Designing an antibody against UPF0342 protein AXF21_01340

Our target is the UPF0342 protein AXF21_01340: MNVYDTAHNLANAIKESQEYKDYAALKEKIDANPELSGMMKDFESKQLDLQTRQMVGEEVTEDAQKTVQELYAIVMKDPSAAAYLQAQMRFSIMMNDVYKILGDAMGIGNPQ

We start from this antibody Fv, numbered sequentially along each chain: VH: EVTLKESGPALVKPTQTLTLTCTFSGFSLDTPGGGVGWIRQPPGKALEWLANILSNDLKFYNPSLKNRLTISKDTSKNQVVLTMTNMDPVDTATYYCARVNPIALLVWGQGTMVTVSS VL: DIQMTQSPSSLSASVGDRVTITCLASEDIDNKLAWYQQKPGKAPKLLIYATDKLLSGVPSRFSGSGSGTDYTLTISSLQPEDFATYYCQQMINWIATFGGGTKVEIK

This is the structural model for those sequences.
Amino acid sequence: MNVYDTAHNLANAIKESQEYKDYAALKEKIDANPELSGMMKDFESKQLDLQTRQMVGEEVTEDAQKTVQELYAIVMKDPSAAAYLQAQMRFSIMMNDVYKILGDAMGIGNPQ
Amino acid sequence: EVTLKESGPALVKPTQTLTLTCTFSGFSLDTPGGGVGWIRQPPGKALEWLANILSNDLKFYNPSLKNRLTISKDTSKNQVVLTMTNMDPVDTATYYCARVNPIALLVWGQGTMVTVSS
Amino acid sequence: DIQMTQSPSSLSASVGDRVTITCLASEDIDNKLAWYQQKPGKAPKLLIYATDKLLSGVPSRFSGSGSGTDYTLTISSLQPEDFATYYCQQMINWIATFGGGTKVEIK
């Protein structure tokens, strides 16, 4: 059994998964629409900014939280954006499971 | 208030294994989207990132050191533990732990100096 | 492995000077760039994240800019408390790389 051949087989299995296919197709659709891509990036940036400030212990204003919620609501009105966010979550969950399987198997990522 | 504190031996002999503990307060590793990382700095030299452990137990290691590093957490104790094997005098450094998110090392501990010498 | 080339490695400046520090990434880091200030004997302190986002309490004379592979920290009017070592840092896929540091000294 060749490690590199097996790694390629895993990569192919990921690419053939419904989770990846849905995510990749919707990402292409979002990226092909400059207005929607820009709105999505703005939402993601503001969400990360809010999270980061909370994690450093800054007080986050209700106005900042409201701004993120309002932008999320605007983005979610577009069916492709809503589907993309759901597909991103499903693909992320699958990839987290794959990384955990690899880490557990070798003791590199999760010592017991 | 978010705080982190490193603890461990100040002196380690060559070939020994270093075990460092980060004890933190003001947050929990149950919070998604983040984790705790380790960074070192040899005297007078640049910062070098070592490892991150996330709330979902995903672990990431500096590729040049990954065979020597193990990171783990005990969420109930608010602790993260770093183990580094086969210590050498070049590993003499101040070791920091920090709260991490997808972009940065947000809040740092004060650091603990580890000297590797015969 | 993404490398960060930070320049200059050191500089001398007077109070009131404009100071510019650059970081060049070996590949596109999608604006996932942070800047740290470190004073002797102290842990690094995060100043800026996501290229241009200042933390609360960071003076407005600090600013960050850039995109792709090229990033800049600017101090518009250097103050006595700004003499320190500055580091850039990228983190793609939870793997971080720091620049070599820039020591800002009194002229």

Every structure here, and every verdict on binding, is computed rather than measured.

So here's the deal with heavy-chain Asn101→Met/light-chain Tyr49→Phe: it is predicted to bind far worse than the start. Asn101, in CDR-H3, hydrogen-bonds to target Thr52, and framework Tyr49 to target Asp49 and Arg53. Both swaps remove polar groups, which may be why the variant finds no reliable placement.

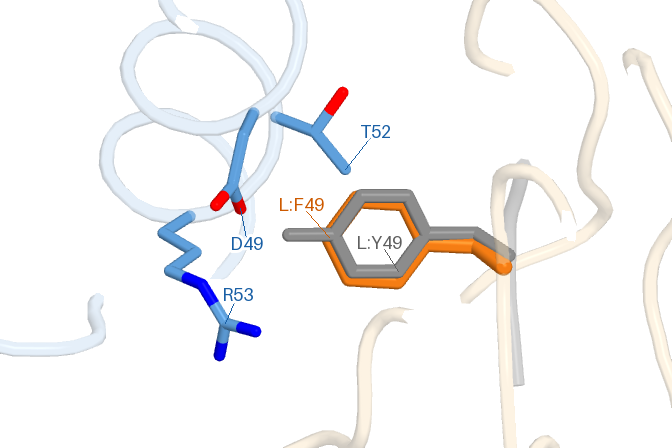
Light-chain Tyr49→Phe is shown with the old side chain gray, the new one orange, and target Asp49, Thr52 and Arg53 blue. These views use one predicted model apiece and draw its polar contacts as dashes; a bond that most other predictions lack is treated as absent in the text.

For heavy-chain Leu58→Glu/Ile103→Val, predicted affinity rises. In CDR-H2, Leu58 rests against target Asn96 and Tyr99; Glu58 keeps the tyrosine contact and adds a hydrogen bond to it, while heavy-chain Asn56 gains one to Asn96. In CDR-H3, Val103 retains target Leu48 and also meets Thr52. Either swap could be responsible, and both enter our best design so far, the incumbent.

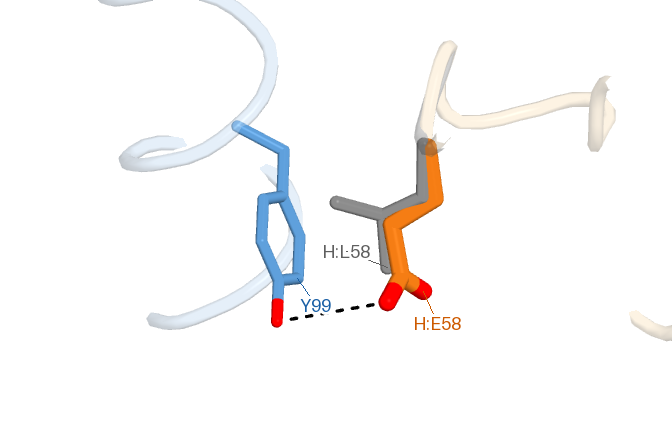
Heavy-chain Leu58→Glu appears beside target Tyr99, with the old binder laid onto the new pose.

The short version for light-chain Asp52→Ser/Lys53→Tyr: likely worse binding. In CDR-L2, position 52 makes no lasting contact either way. Lys53 only grazes target Asp49 and Arg53, whereas tyrosine lies against Asp49 and hydrogen-bonds to target Ser45. These added contacts don't explain the loss.

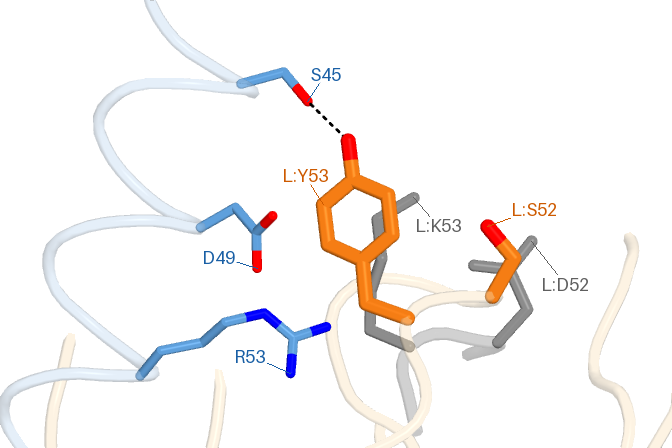
Light-chain Asp52→Ser/Lys53→Tyr appears with target Ser45, Asp49 and Arg53.

If we introduce heavy-chain Glu58→Phe/Asn101→Met, the computed verdict is severe impairment. Neither new side chain can reproduce the hydrogen bonds to target Tyr99 and Thr52, and no dependable complex emerges. Met101 is a suspect again, though it isn't tested alone.

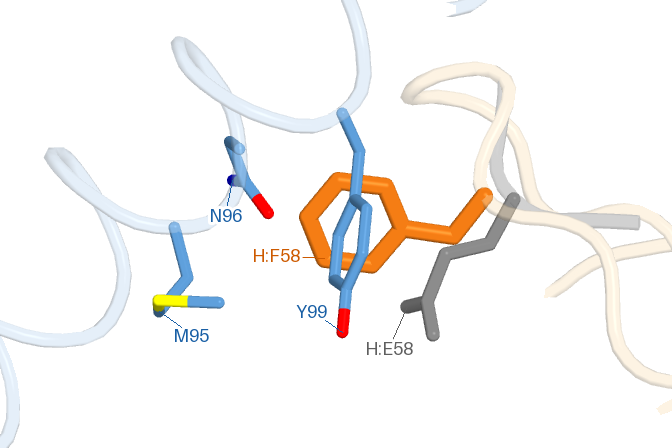
Heavy-chain Glu58→Phe appears with target Met95, Asn96 and Tyr99.

Here's the deal with heavy-chain Leu106→Met/Val107→Ile: modelled binding is much worse. In CDR-H3, Leu106 nestles against target Met55 and Val56, and Val107 brushes them. Both swaps stay hydrophobic, yet the antibody's placement becomes uncertain, suggesting that this patch is particular about shape.

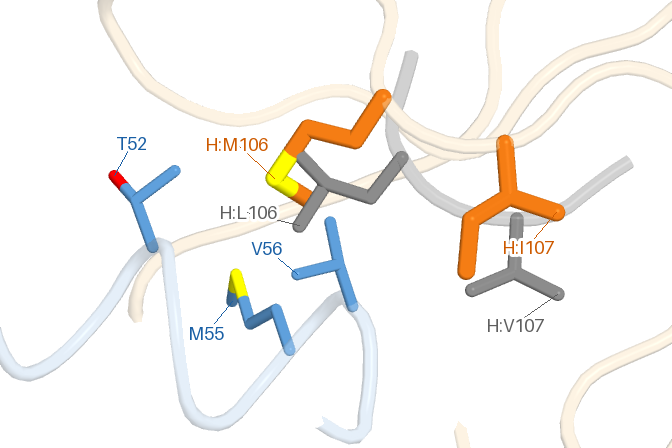
Heavy-chain Leu106→Met/Val107→Ile appears with target Thr52, Met55 and Val56.

For heavy-chain Lys59→His/Pro102→Ser/light-chain Lys32→Ser, expected affinity rises above the incumbent's. Lys59 has no stable contact by this point, but His59 settles against target Ile108. The heavy-chain framework joins in, with Ser72 touching Ile108 and Lys73 hydrogen-bonding to it, backbone to backbone. Ser102 loosens proline's contact with target Leu48, and light-chain position 32 stays unengaged. The hold on that target loop plausibly explains the gain, and all three swaps carry forward.

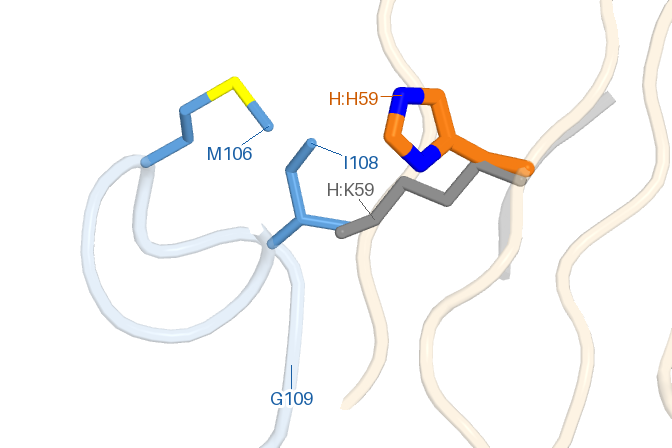
Heavy-chain Lys59→His appears with target Met106, Ile108 and Gly109.

The short version for heavy-chain Phe60→His/light-chain Tyr49→Ser: likely better binding. Position 60 makes no persistent contact before or after. Ser49 gives up tyrosine's hydrogen bonds and merely skims target Thr52, while light-chain Lys53 now leans on target Asp49. Perhaps the smaller residue lets lysine approach that acid. This variant becomes the incumbent.

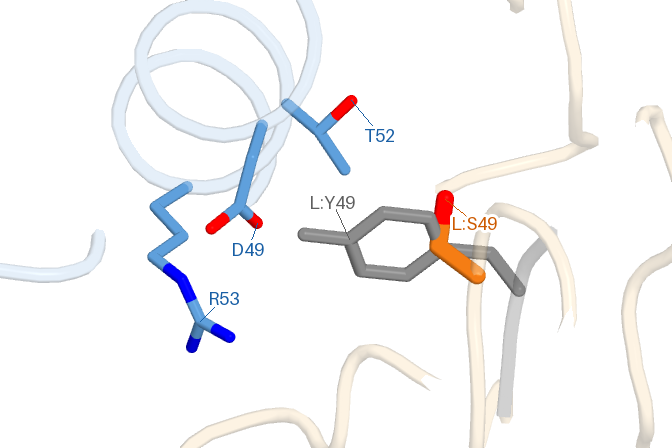
Light-chain Tyr49→Ser appears with target Asp49, Thr52 and Arg53.

Introduce heavy-chain Glu58→Met/Arg99→Met, and the predicted verdict is a large loss. Glu58 lies against target Tyr99, while Arg99, in CDR-H3, both touches target Met55 and hydrogen-bonds to its backbone. Methionine cannot donate that bond, which may be why no convincing complex forms.

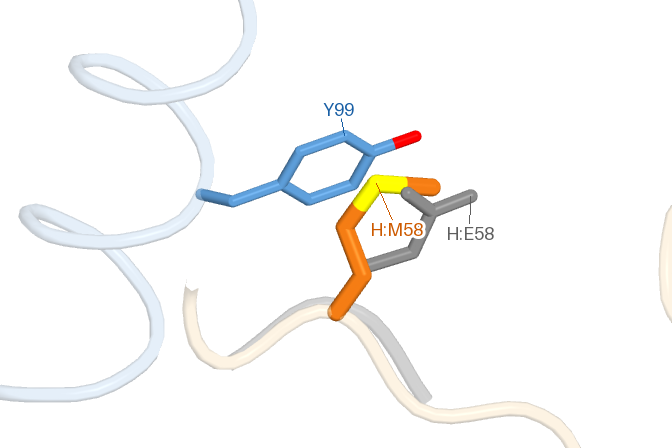
Heavy-chain Glu58→Met appears beside target Tyr99, with the variant laid onto the earlier design's pose.

So here's the deal with heavy-chain Asn56→Arg/Glu58→Arg/Ser102→Tyr: it is expected to bind far worse. Arg56 trades a hydrogen bond to target Asn96 for a salt bridge to Asp97. Arg58 still meets target Tyr99, and Tyr102, like serine, only grazes target Leu48. The framework loses its hold on target Ile108, so the bulkier residues may be shifting the antibody.

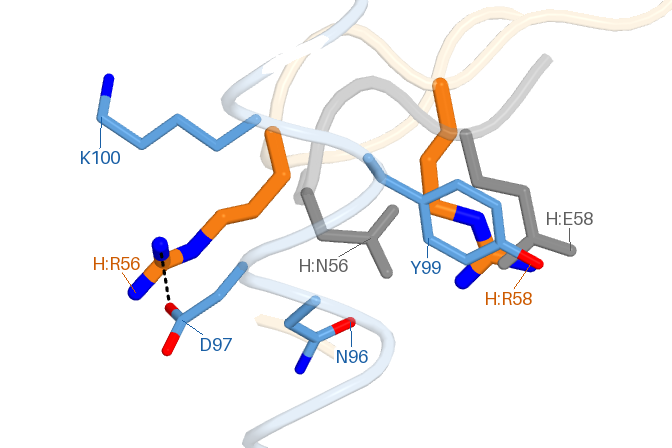
Heavy-chain Asn56→Arg/Glu58→Arg appears with target Asn96, Asp97, Tyr99 and Lys100.

For heavy-chain Gly33→Pro/Asn101→Ser, computed affinity falls sharply. In CDR-H1, Gly33 hardly reaches target Gln51, whereas proline presses against Gln51 and Met55. Ser101 keeps target Met55 but loses the hydrogen bond to Thr52. Serine may be too short, though proline could also strain its own loop.

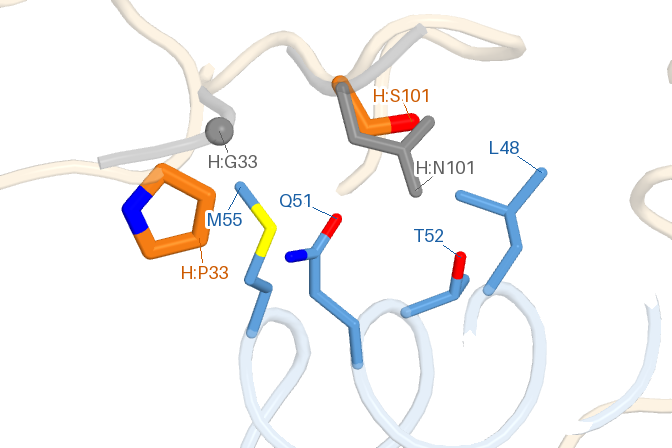
Heavy-chain Gly33→Pro/Asn101→Ser appears with target Leu48, Gln51, Thr52 and Met55.

The short version for heavy-chain Arg99→Leu/Asn101→Thr: likely much worse binding. These swaps replace the hydrogen-bond partners of target Met55 and Thr52 together, and the variant cannot be placed reliably. Threonine is polar, but it may lack asparagine's reach.

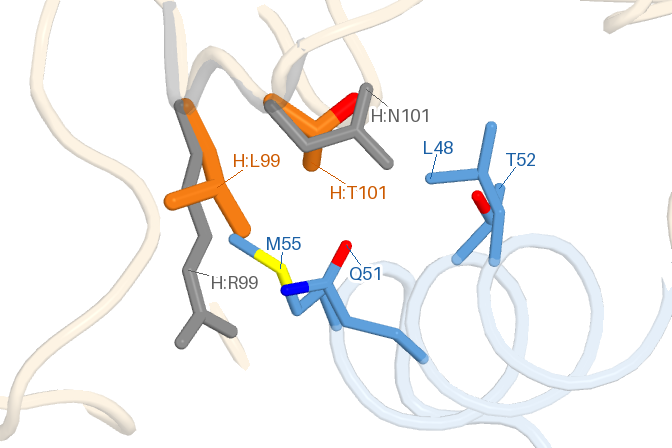
Heavy-chain Arg99→Leu/Asn101→Thr, laid onto the earlier design's pose, appears with target Leu48, Gln51, Thr52 and Met55.

If heavy-chain Asn56→Arg/Val100→Phe goes in, the modelled verdict is major impairment. Position 100 just brushes target Met55 either way. Arg56 still touches target Asn96 but loses the hydrogen bond, along with the Tyr99 contact. Heavy-chain Asp57 also loses its salt bridge to target Lys100, and heavy-chain Lys73 its backbone bond to target Ile108. Both Arg56 variants thus disturb their surroundings, hinting that arginine fits poorly.

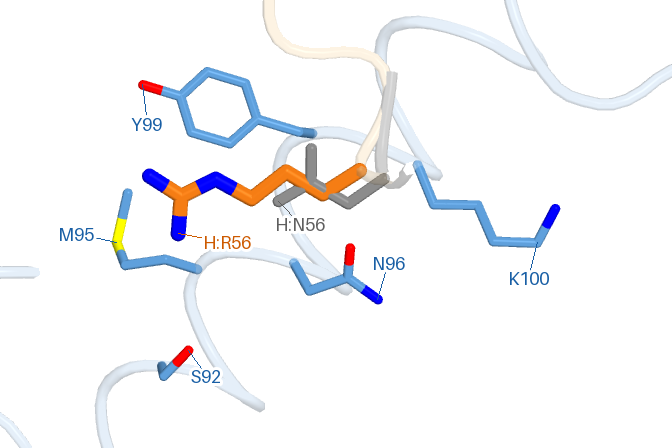
Heavy-chain Asn56→Arg appears with target Ser92, Met95, Asn96, Tyr99 and Lys100.

Here's the deal with heavy-chain His59→Lys/light-chain Lys53→Arg: predicted binding is worse. The arginine keeps target Asp49 and adds a hydrogen bond to Ser45. But Lys59 scarcely reaches target Ile108, heavy-chain Ser72 lets go of it, and heavy-chain Asp57 loses its salt bridge. Histidine's ring may suit that hydrophobic residue better than a flexible, charged chain.

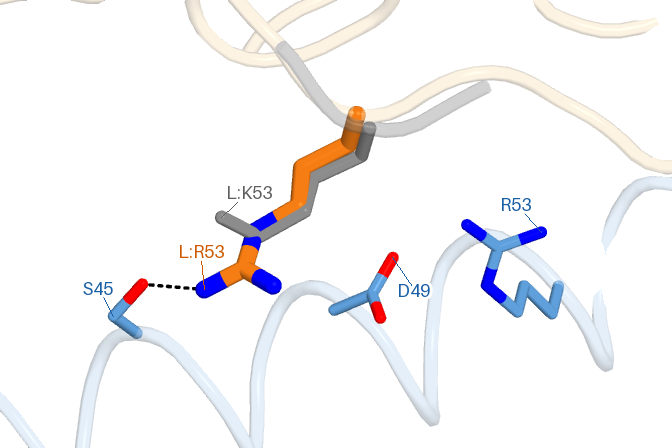
Light-chain Lys53→Arg appears with target Ser45, Asp49 and Arg53.

For heavy-chain Asp57→Ser/Ser102→Met, predicted affinity stays about level, and the incumbent remains. Ser57 gives up the salt bridge to target Lys100 but also escapes the like charge of target Asp104. Met102 restores packing against target Leu48, while heavy-chain Thr75 loses its hydrogen bonds to target Asn110. Gains and losses may cancel.

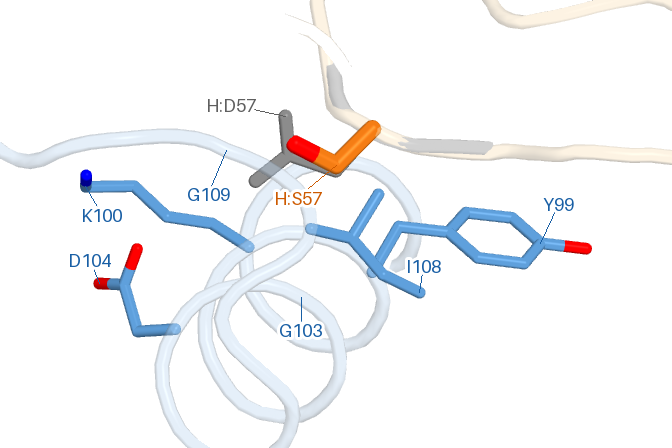
Heavy-chain Asp57→Ser appears with target Tyr99, Lys100, Gly103, Asp104, Ile108 and Gly109.

The short version for heavy-chain Glu58→Gly/light-chain Asp30→Asn/Lys53→Arg: likely far worse binding. Glycine has no side chain to offer target Tyr99, and neutral Asn30, in CDR-L1, drops a salt bridge to target Lys41. The arginine again bonds to target Ser45, apparently without making up the difference.

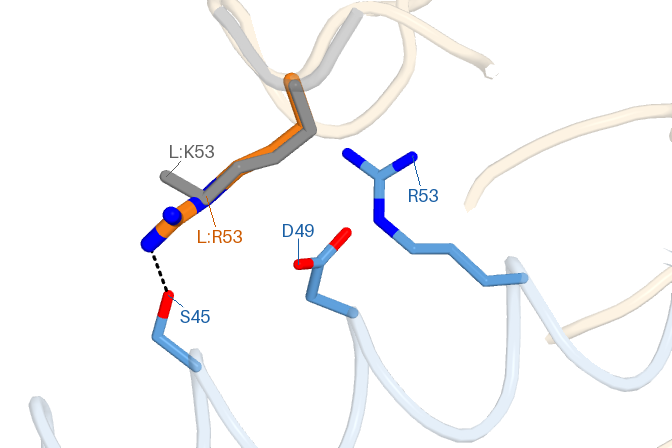
Light-chain Lys53→Arg is drawn with target Ser45, Asp49 and Arg53.

If we introduce heavy-chain Glu58→Asp/light-chain Asp30→Gly, the computed verdict is impairment. Asp58 still rests on target Tyr99, but Gly30 cannot pair with target Lys41, and the heavy-chain framework loses backbone hydrogen bonds to target Ile108 and Asn110. The missing charge, the shorter acid or both could be responsible.

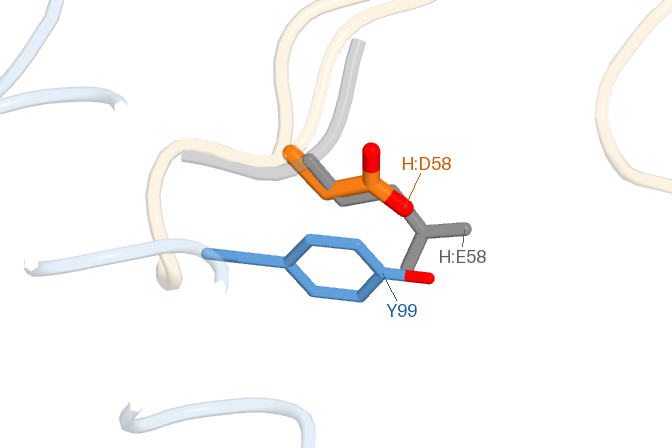
Heavy-chain Glu58→Asp appears beside target Tyr99.

Our best design, predicted to bind far better than the start, carries heavy-chain Leu58→Glu/Lys59→His/Phe60→His/Pro102→Ser/Ile103→Val and light-chain Lys32→Ser/Tyr49→Ser: VH: EVTLKESGPALVKPTQTLTLTCTFSGFSLDTPGGGVGWIRQPPGKALEWLANILSNDEHHYNPSLKNRLTISKDTSKNQVVLTMTNMDPVDTATYYCARVNSVALLVWGQGTMVTVSS VL: DIQMTQSPSSLSASVGDRVTITCLASEDIDNSLAWYQQKPGKAPKLLISATDKLLSGVPSRFSGSGSGTDYTLTISSLQPEDFATYYCQQMINWIATFGGGTKVEIK

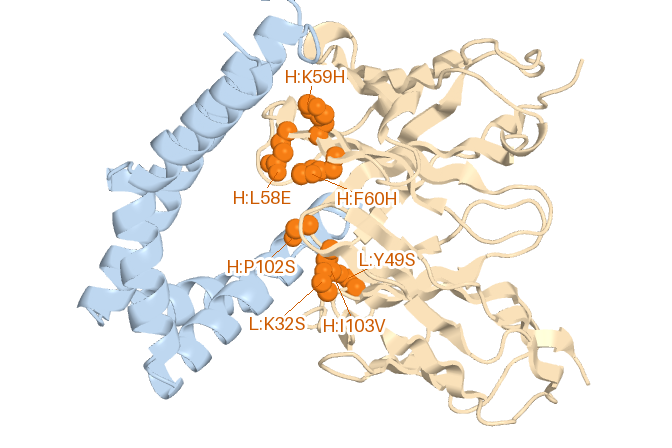
The whole final complex has the target pale blue, the binder pale orange and the changed side chains as orange spheres.

So what does this target want? The swaps always come in groups, so single-position lessons are inferences. Around target Thr52, Met55 and Val56, the predictions favor hydrogen bonds from heavy-chain Arg99 and Asn101, beside the branched hydrophobic Leu106 and Val107. Around target Asn96, Tyr99 and Ile108, they favor a compact amide at heavy-chain 56, glutamate at 58 and histidine at 59, with the framework close to the target's loop. On the light chain, they favor an acid at 30 facing target Lys41, a small residue at 49, and lysine at 53 facing target Asp49.

Heavy-chain 57 and 102 look more forgiving, at least when changed together. The predictions argue against replacing heavy-chain Arg99 or Asn101, reshaping the Leu106 and Val107 pair, or putting arginine at heavy-chain 56. Nor do they reward every extra contact: each variant that reaches target Ser45 from light-chain 53 is predicted to bind worse.